User: The target is the bacterial protein MAFB alternative, possibly just one domain of it.

Target sequence: MSQVIEDMAETCIKAADVTKDVASGMAASAVQAAQWRRHLASQEIAGGHALSKHAGEFVGVGITTREQFARHVERIMTNASAFRELRNGRSAFWDDATGTVVIRNPSAVHGGTAFRPTTGRAYFEGLR

Starting minibinder: NDDDDEEEKKKRAILRRALFERMIQLSVLAQNLGASKKKIKRMEEKMEKFIEVRKEPRKALIKAFLEFLKVVLSN

Predicted structure:
């Protein structure tokens, strides 16, 4: 049973790679890929537990809906005041304007989190 | 047992990451080949459904990716 799953997964990856190779005469823009990455990451984080867990922190900056939260996260990932690479493939983004930290974790079930630490930027600077 | 569960979680995470990256590459390709706004929106909707596959087995990830591919390959 697990071998069937492994074969299916490999087949999906190979099929996607063949499709890309056939059309590879048109170079993919790194800018476009980064925009898609940020958009999907923001949707993933907003669809997780972060907003409900941190709701009180965000009402003061006008963020109460999942859509508002997703846009906020995406804006920060697009134009962060500061950025840090973290261990295990994670990254952190800081926004001076709202005191928000975004932590992107592609391996996490919810793709990361976002919140407004009471210690502010010092919290962000201490991340590893 | 716990070791088997951890091994499945690792395989699932690897597959999820690989398919996620392929979806991005195919979306950029579709944009560059002039896909309509309607088609791009449908592709985005399928990718959003894929990222909502959070705890389900790898078979669910594969199914969600195939739904995305159907849109990519549609006229």
């Amino acid at each position: 049973m697990s071998q069937v799953i492994e074969d299916m997964a490999e087949t999906c990856i190979k099929a996607a790679d063949v499709t890309k190779d056939v059309a590879s005469g048109m170079a993919a823009s790194a800018v476009q890929a980064a925009q898609w990455r940020r958009h999907l990451a923001s949707q993933e984080i907003a669809g997780g537990h972060a907003l409900s867990k941190h709701a009180g922190e965000f009402v003061g900056v006008g963020i109460t809906t999942r859509e508002q939260f997703a846009r906020h996260v995406e804006r920060i990932m697009t134009n962060a005041s500061a950025f840090r690479e973290l261990r295990n493939g994670r990254s952190a983004f800081w926004d001076d304007a709202t005191g928000t930290v975004v932590i992107r974790n592609p391996s996490a079930v919810h793709g990361g989190t976002a919140f407004r630490p009471t210690t502010g930027r010092a919290y962000f600077e201490g991340l590893r | 047992n716990d070791d088997d569960d951890e091994e499945e979680k690792k395989k699932r995470a690897i597959l999820r990451r690989a398919l996620f990256e392929r979806m991005i590459q195919l979306s950029v390709l579709a944009q560059n080949l002039g896909a309509s706004k309607k088609k791009i929106k449908r592709m985005e909707e399928k990718m959003e459904k894929f990222i909502e596959v959070r705890k389900e087995p790898r078979k669910a990830l594969i199914k969600a990716f195939l739904e995305f591919l159907k849109v990519v390959l549609s006229n």

Reply: All structures and effects described here are a model's predictions, not verified by measurement.

User: Does I24V increase binding, decrease it or leave it unchanged?

Reply: Predicted binding increases, making this the current lead. Like Ile24, Val24 in the binder's first helix rests against target Ala33, Trp36 and Arg37. The contacts don't explain the gain, though the smaller side chain may fit more easily.

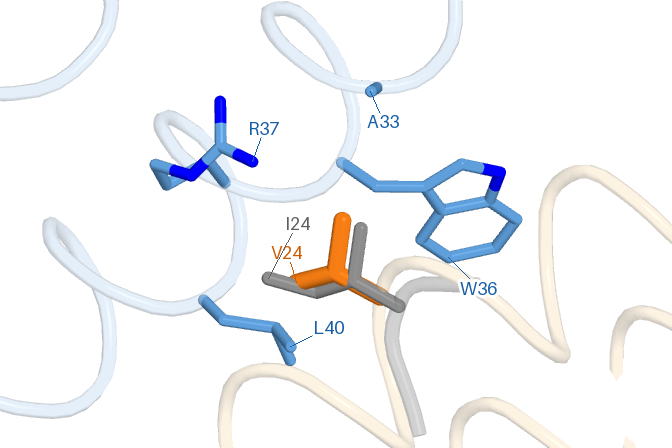
I24V beside target Ala33, Trp36, Arg37 and Leu40, with the old side chain gray, the new orange and the target blue. Only one of the repeated predictions is pictured each time, with dashes for its possible hydrogen bonds; only those that persist from model to model count as bonds in the text.

User: True or false: E21W+V24F would favor binding over the current lead.

Reply: False; it is predicted to strongly disfavor binding, with no reliable placement on the target. Tryptophan cannot keep binder Glu21's salt bridge to target Arg37, and phenylalanine may crowd Val24's site. Either could be responsible.

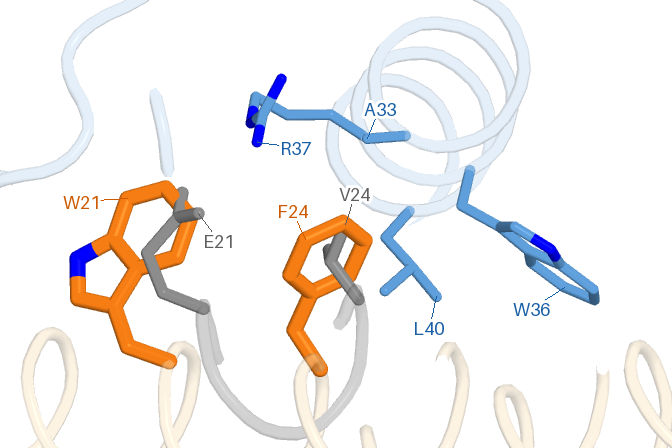
E21W+V24F overlaid on the earlier pose, near target Ala33, Trp36 and Arg37.

User: How does S27H affect affinity?

Reply: Predicted affinity falls sharply. Histidine touches target Trp36 as serine did, but binder Gln31 and Ile40 lose that ring. In this setting, the larger side chain may disturb its neighbors' packing.

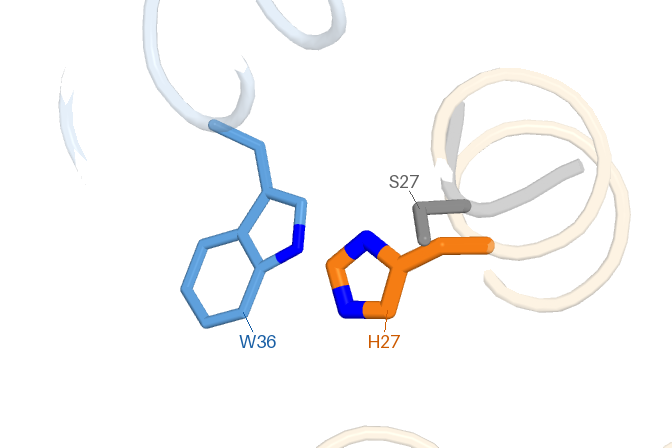
S27H beside target Trp36.

User: Does L15K+F20K+R54K leave affinity intact?

Reply: No, modelled affinity drops steeply and the binder shifts. Its Lys15 gives up leucine's contact with target Ala9, and Lys54 loses arginine's hydrogen bonds to the backbone of target Glu44 and Val109. Binder Lys20 still meets target Leu40 and pairs with Glu44, but binder Arg16 loses its own bridge there.

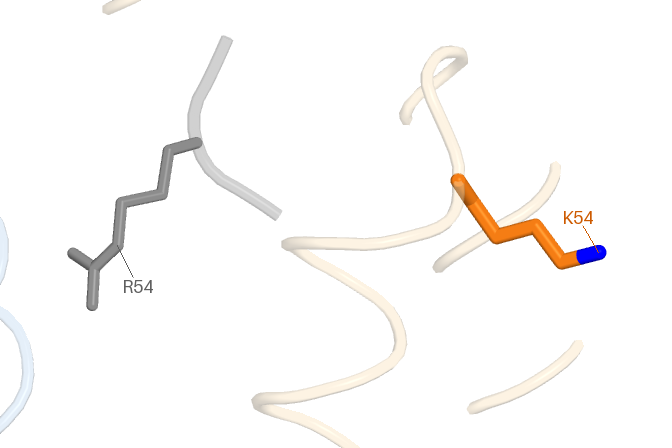
R54K, with the old binder overlaid on the new pose.

User: What would you expect from R17N+E21D?

Reply: Much weaker binding is expected, with no dependable pose. Binder Arg17 had reached target loop residues Pro106 and Ser107, and Glu21 had paired with target Arg37. Both replacements are shorter and may fall short of those partners.

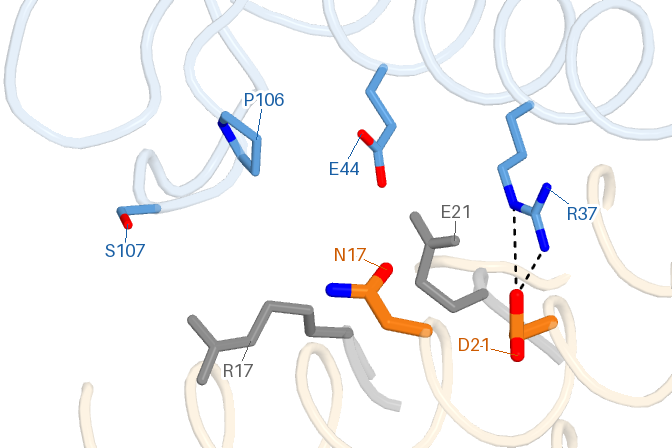
R17N+E21D with target Arg37, Glu44, Pro106 and Ser107.

User: How does S27H+R54Q+K59P compare with the current lead?

Reply: It is predicted to bind better, and it becomes the current lead. Binder Gln54 hydrogen-bonds to the backbone of target Gln43, replacing arginine's bonds to Glu44 and Val109 and removing a positive charge near target Arg66. Binder Arg16 gains target Leu40 and the Val109 backbone. His27 only grazes target Gln32 and Trp36, while Pro59 keeps lysine's contact with target Ile5. Since S27H alone fares badly, its partners may compensate, perhaps by easing repulsion, but neither is isolated.

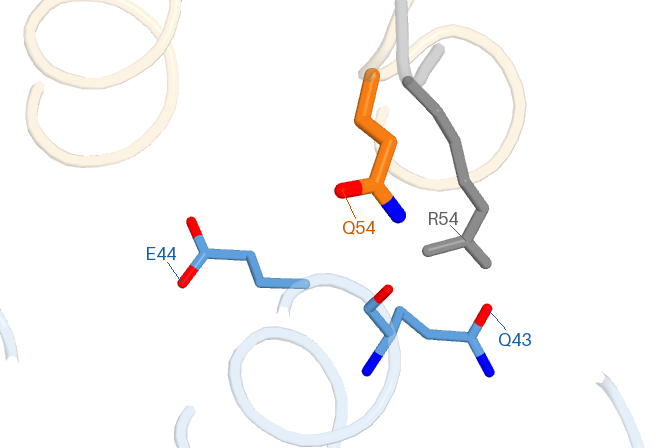
R54Q near target Gln43 and Glu44.

User: How would you classify L26R's effect on binding?

Reply: Essentially unchanged in the prediction, so the lead stays. Binder Leu26 touched target Thr19, while arginine finds no lasting partner, suggesting that contact is dispensable.

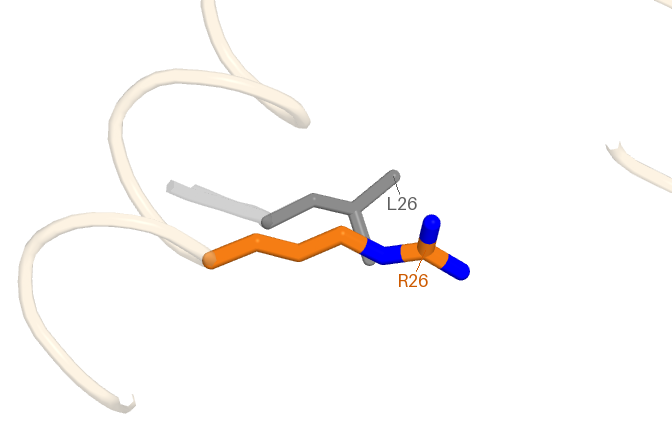
L26R, with the old binder overlaid on the new pose.

User: True or false: K9R+L15I+E48K would favor binding.

Reply: False; predicted binding is about the same. Binder position 9 still just brushes target Val109, and Ile15 loses target Ala9. In the binder's second helix, Lys48 keeps glutamate's packing on target Trp36 but drops its hydrogen bond to His39, which appears nonessential.

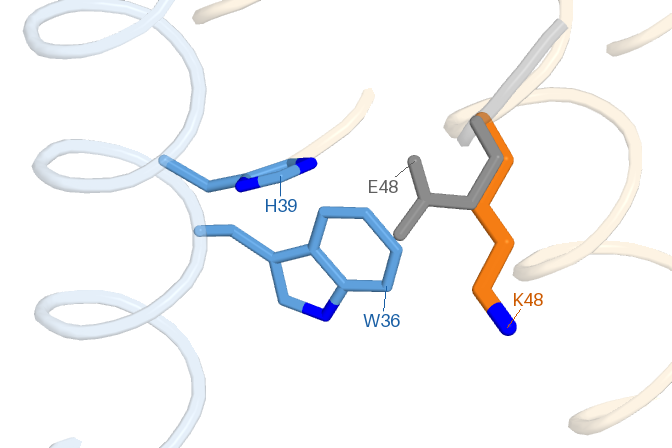
E48K beside target Trp36 and His39.

User: What does A13L+L29M+E48D do to affinity?

Reply: Computed affinity decreases, and the pose shifts. Binder Leu13 meets target Val109 more fully than alanine did, but Met29 loses target Ala23, and Asp48 keeps target Trp36 without bonding to His39. The cause is not isolated.

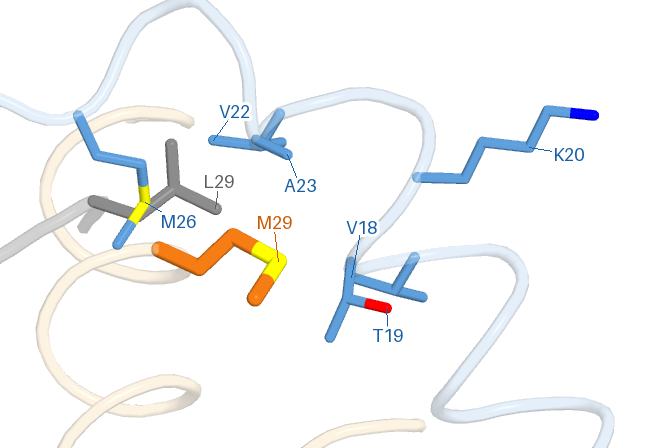
L29M near target Thr19, Ala23 and Met26.

User: Does affinity survive L33M+F65V+L66F?

Reply: Yes, it is predicted to stay roughly intact. Binder position 33 loses target Met26, position 65 loses target Cys12 and Ala16, and position 66 trades Cys12 for Met8. These hydrophobic contacts seem to contribute little.

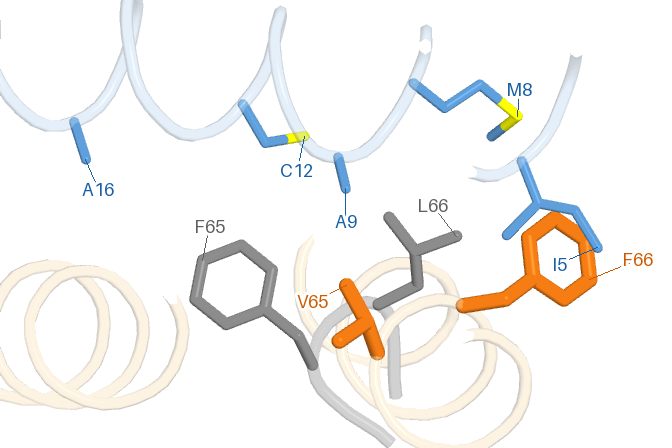
F65V+L66F near target Met8, Cys12 and Ala16.

User: What should I expect from E21N+L33V+L66V?

Reply: Expect roughly unchanged binding, despite a shifted pose. The binder's new valines lose target Met26 and Cys12. Its Asn21 hydrogen-bonds to target Arg37 in place of the salt bridge, so a neutral polar partner apparently can suffice.

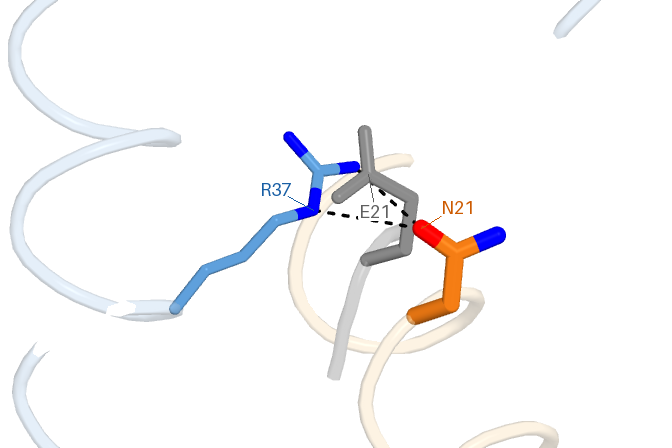
E21N beside target Arg37.

User: How does D2H+R17K+F20V measure up against the current lead?

Reply: Its predicted binding is far worse, with no credible pose. Binder Asp2 only skimmed target His49, but Arg17 paired with target Glu44 and bonded to the backbone of Pro106, Ala108 and Val109, while Phe20 covered target Trp36 and Leu40. Lysine offers fewer hydrogen bonds and valine less surface; either might matter.

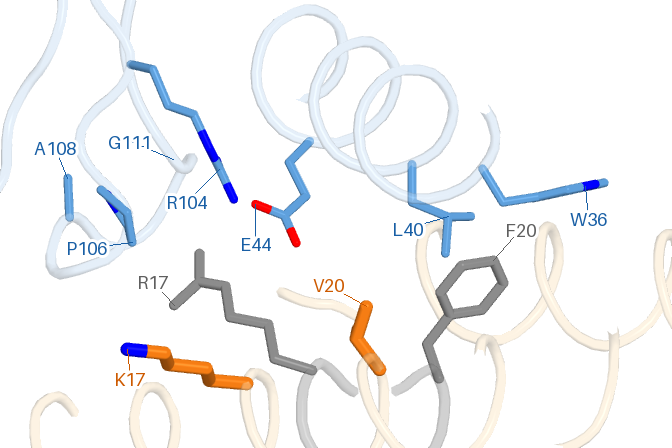
R17K+F20V with target Trp36, Leu40, Glu44, Pro106 and Ala108.

User: Is binding increased, decreased or unchanged by L29K+A64L?

Reply: About unchanged, as modelled. Binder Lys29 loses leucine's contact with target Ala23, and position 64 has no stable partner before or after. Binder Arg16 also loses target Glu44 and Val109 without evident net cost.

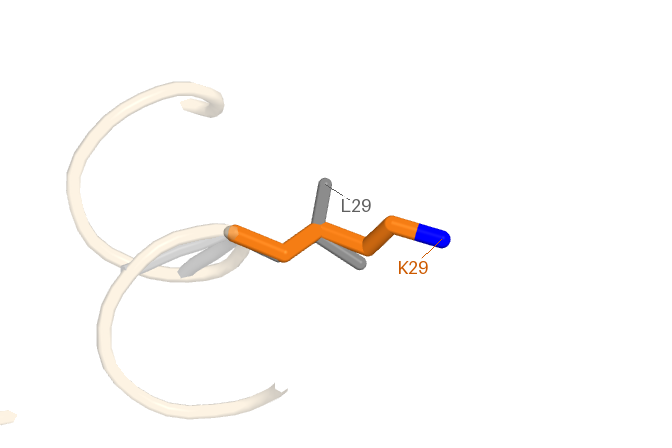
L29K, with the old binder overlaid on the new pose.

User: True or false: Q25D+H27F+P59D would favor binding.

Reply: False; predicted binding is comparable, though the binder shifts. Its Phe27 lies against target Gln32 and Trp36 more fully than histidine did, while Asp25 leaves target Lys20 to graze Arg37 and Asp59 loses target Ile5. Gains and losses may cancel.

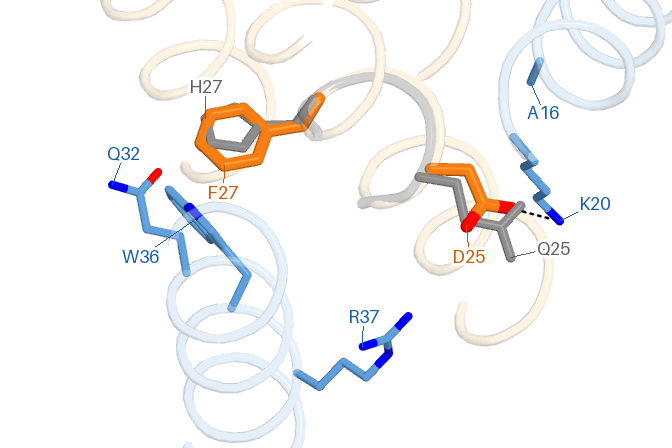
Q25D+H27F near target Lys20, Gln32, Trp36 and Arg37.

User: What is the effect of D5S+L73K on affinity?

Reply: Predicted affinity increases, and this variant becomes the current lead. Neither binder position, one near each end of the chain, holds a target contact before or after. Binder Val28 gains target Ser29 and Leu66 loses target Cys12, but the contacts leave the improvement unexplained.

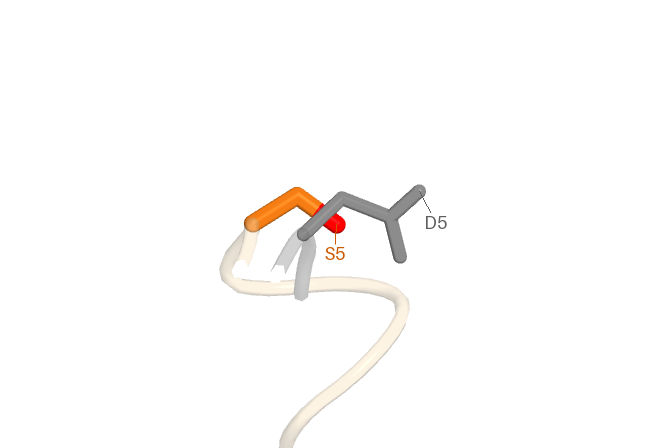
D5S, with no target residue close enough to draw.

User: Does D2K+F20M+Q31R preserve affinity?

Reply: No, computed affinity drops greatly and the pose moves. Binder Met20 touches target Leu40 and Glu44 but loses phenylalanine's contact with Trp36. Binder Arg31 meets target Gln32 without glutamine's hydrogen bond, and Lys2 leaves target His49. Losing the aromatic ring is a plausible cause, though unproven.

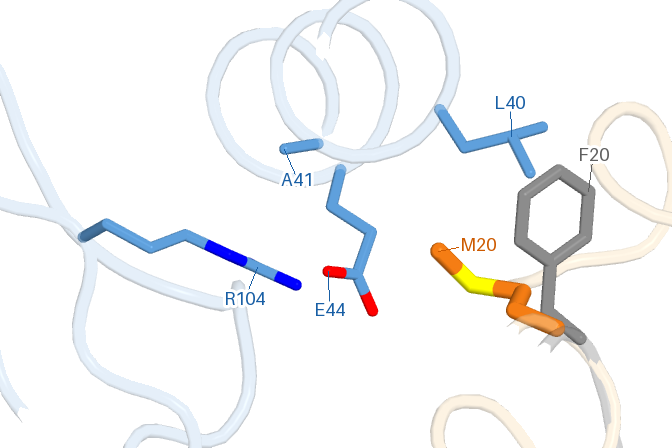
F20M near target Leu40, Glu44 and Arg104.

User: What would you expect with N32A+K55F?

Reply: Weaker binding is expected, in a shifted pose. Binder Ala32 loses asparagine's hydrogen bond to target Ser29. Binder Phe55 rests on target Glu44 and Gly47 but cannot make lysine's bond to the Gly47 backbone. Those losses may outweigh removing a positive charge near target Arg66.

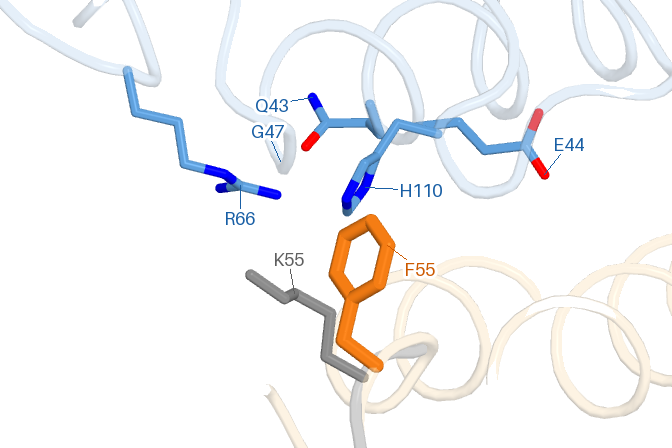
K55F near target Glu44, Gly47 and Arg66.

User: How does R16D+M47F+E48D fare against the current lead?

Reply: It is predicted to bind much worse, in a different pose. Binder Asp16 loses arginine's contacts with target Leu40, Glu44 and Val109, and its charge could repel Glu44. Binder positions 47 and 48 leave target Trp36, with Phe47 meeting target Ser52 and Ala55, and Asp48 bonding to His49 and Ser52.

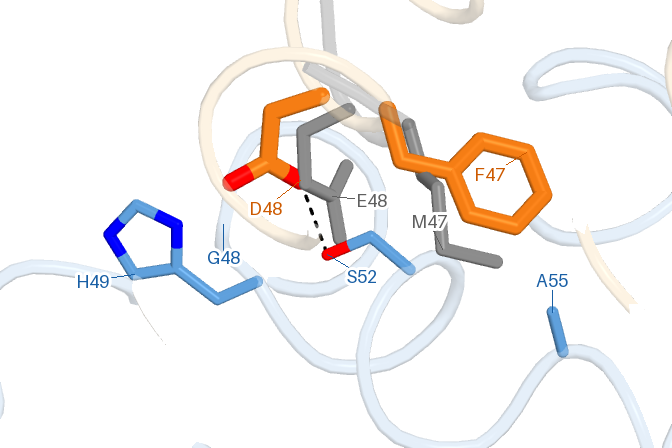
M47F+E48D near target His49, Ser52 and Ala55.

User: How would you classify D2E's effect on binding?

Reply: Predicted binding is essentially unchanged. Either acidic residue at the binder's tip makes only glancing contact with target His49.

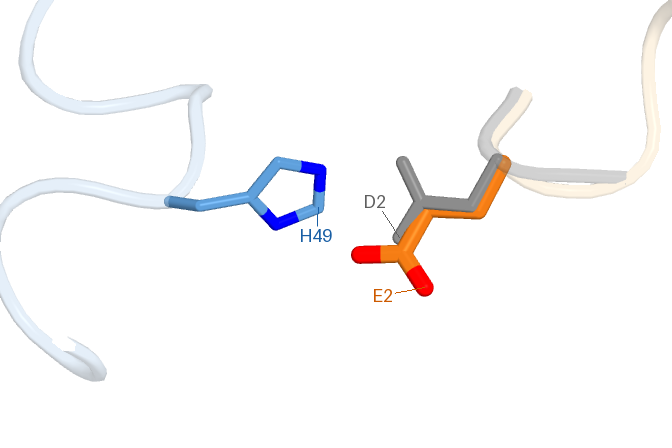
D2E beside target His49.

User: Which design is best overall, and what does this target want?

Reply: The best carries D5S+I24V+S27H+R54Q+K59P+L73K. It is predicted to bind far better than the start, with a confidently modelled interface.

Final sequence: NDDDSEEEKKKRAILRRALFERMVQLHVLAQNLGASKKKIKRMEEKMEKFIEVQKEPRPALIKAFLEFLKVVKSN

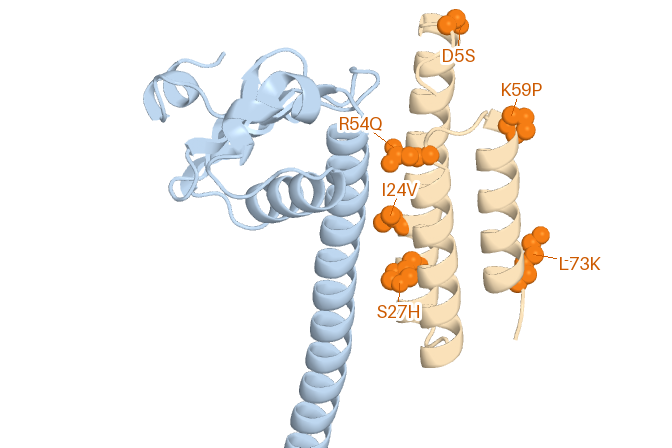
The final complex, with the target pale blue, the binder pale orange and changed side chains as orange spheres.

The predictions favor a hydrophobic center on the target's helix, with binder Phe20 over Trp36 and Leu40, a compact Val24 against Ala33, Met47 on Trp36, and Ile51 against His39, Leu40 and Gln43. Beside it, they favor arginines at binder positions 16 and 17, pairing with target Glu44 and bonding to the loop backbone around Val109.

Around the rim, they favor hydrogen bonding: binder Glu21 or asparagine for target Arg37, Gln31 for Gln32, Asn32 for Ser29, and Gln54 and Lys55 for the backbone of Gln43 and Gly47. The binder's hydrophobic contacts at 26, 29, 33, 65 and 66 appear replaceable.

They disfavor replacing binder Arg16, Arg17 or Phe20, adding bulk at 24, and introducing His27 by itself. Apart from the His27 result, those warnings come from combined substitutions, so individual blame remains an inference.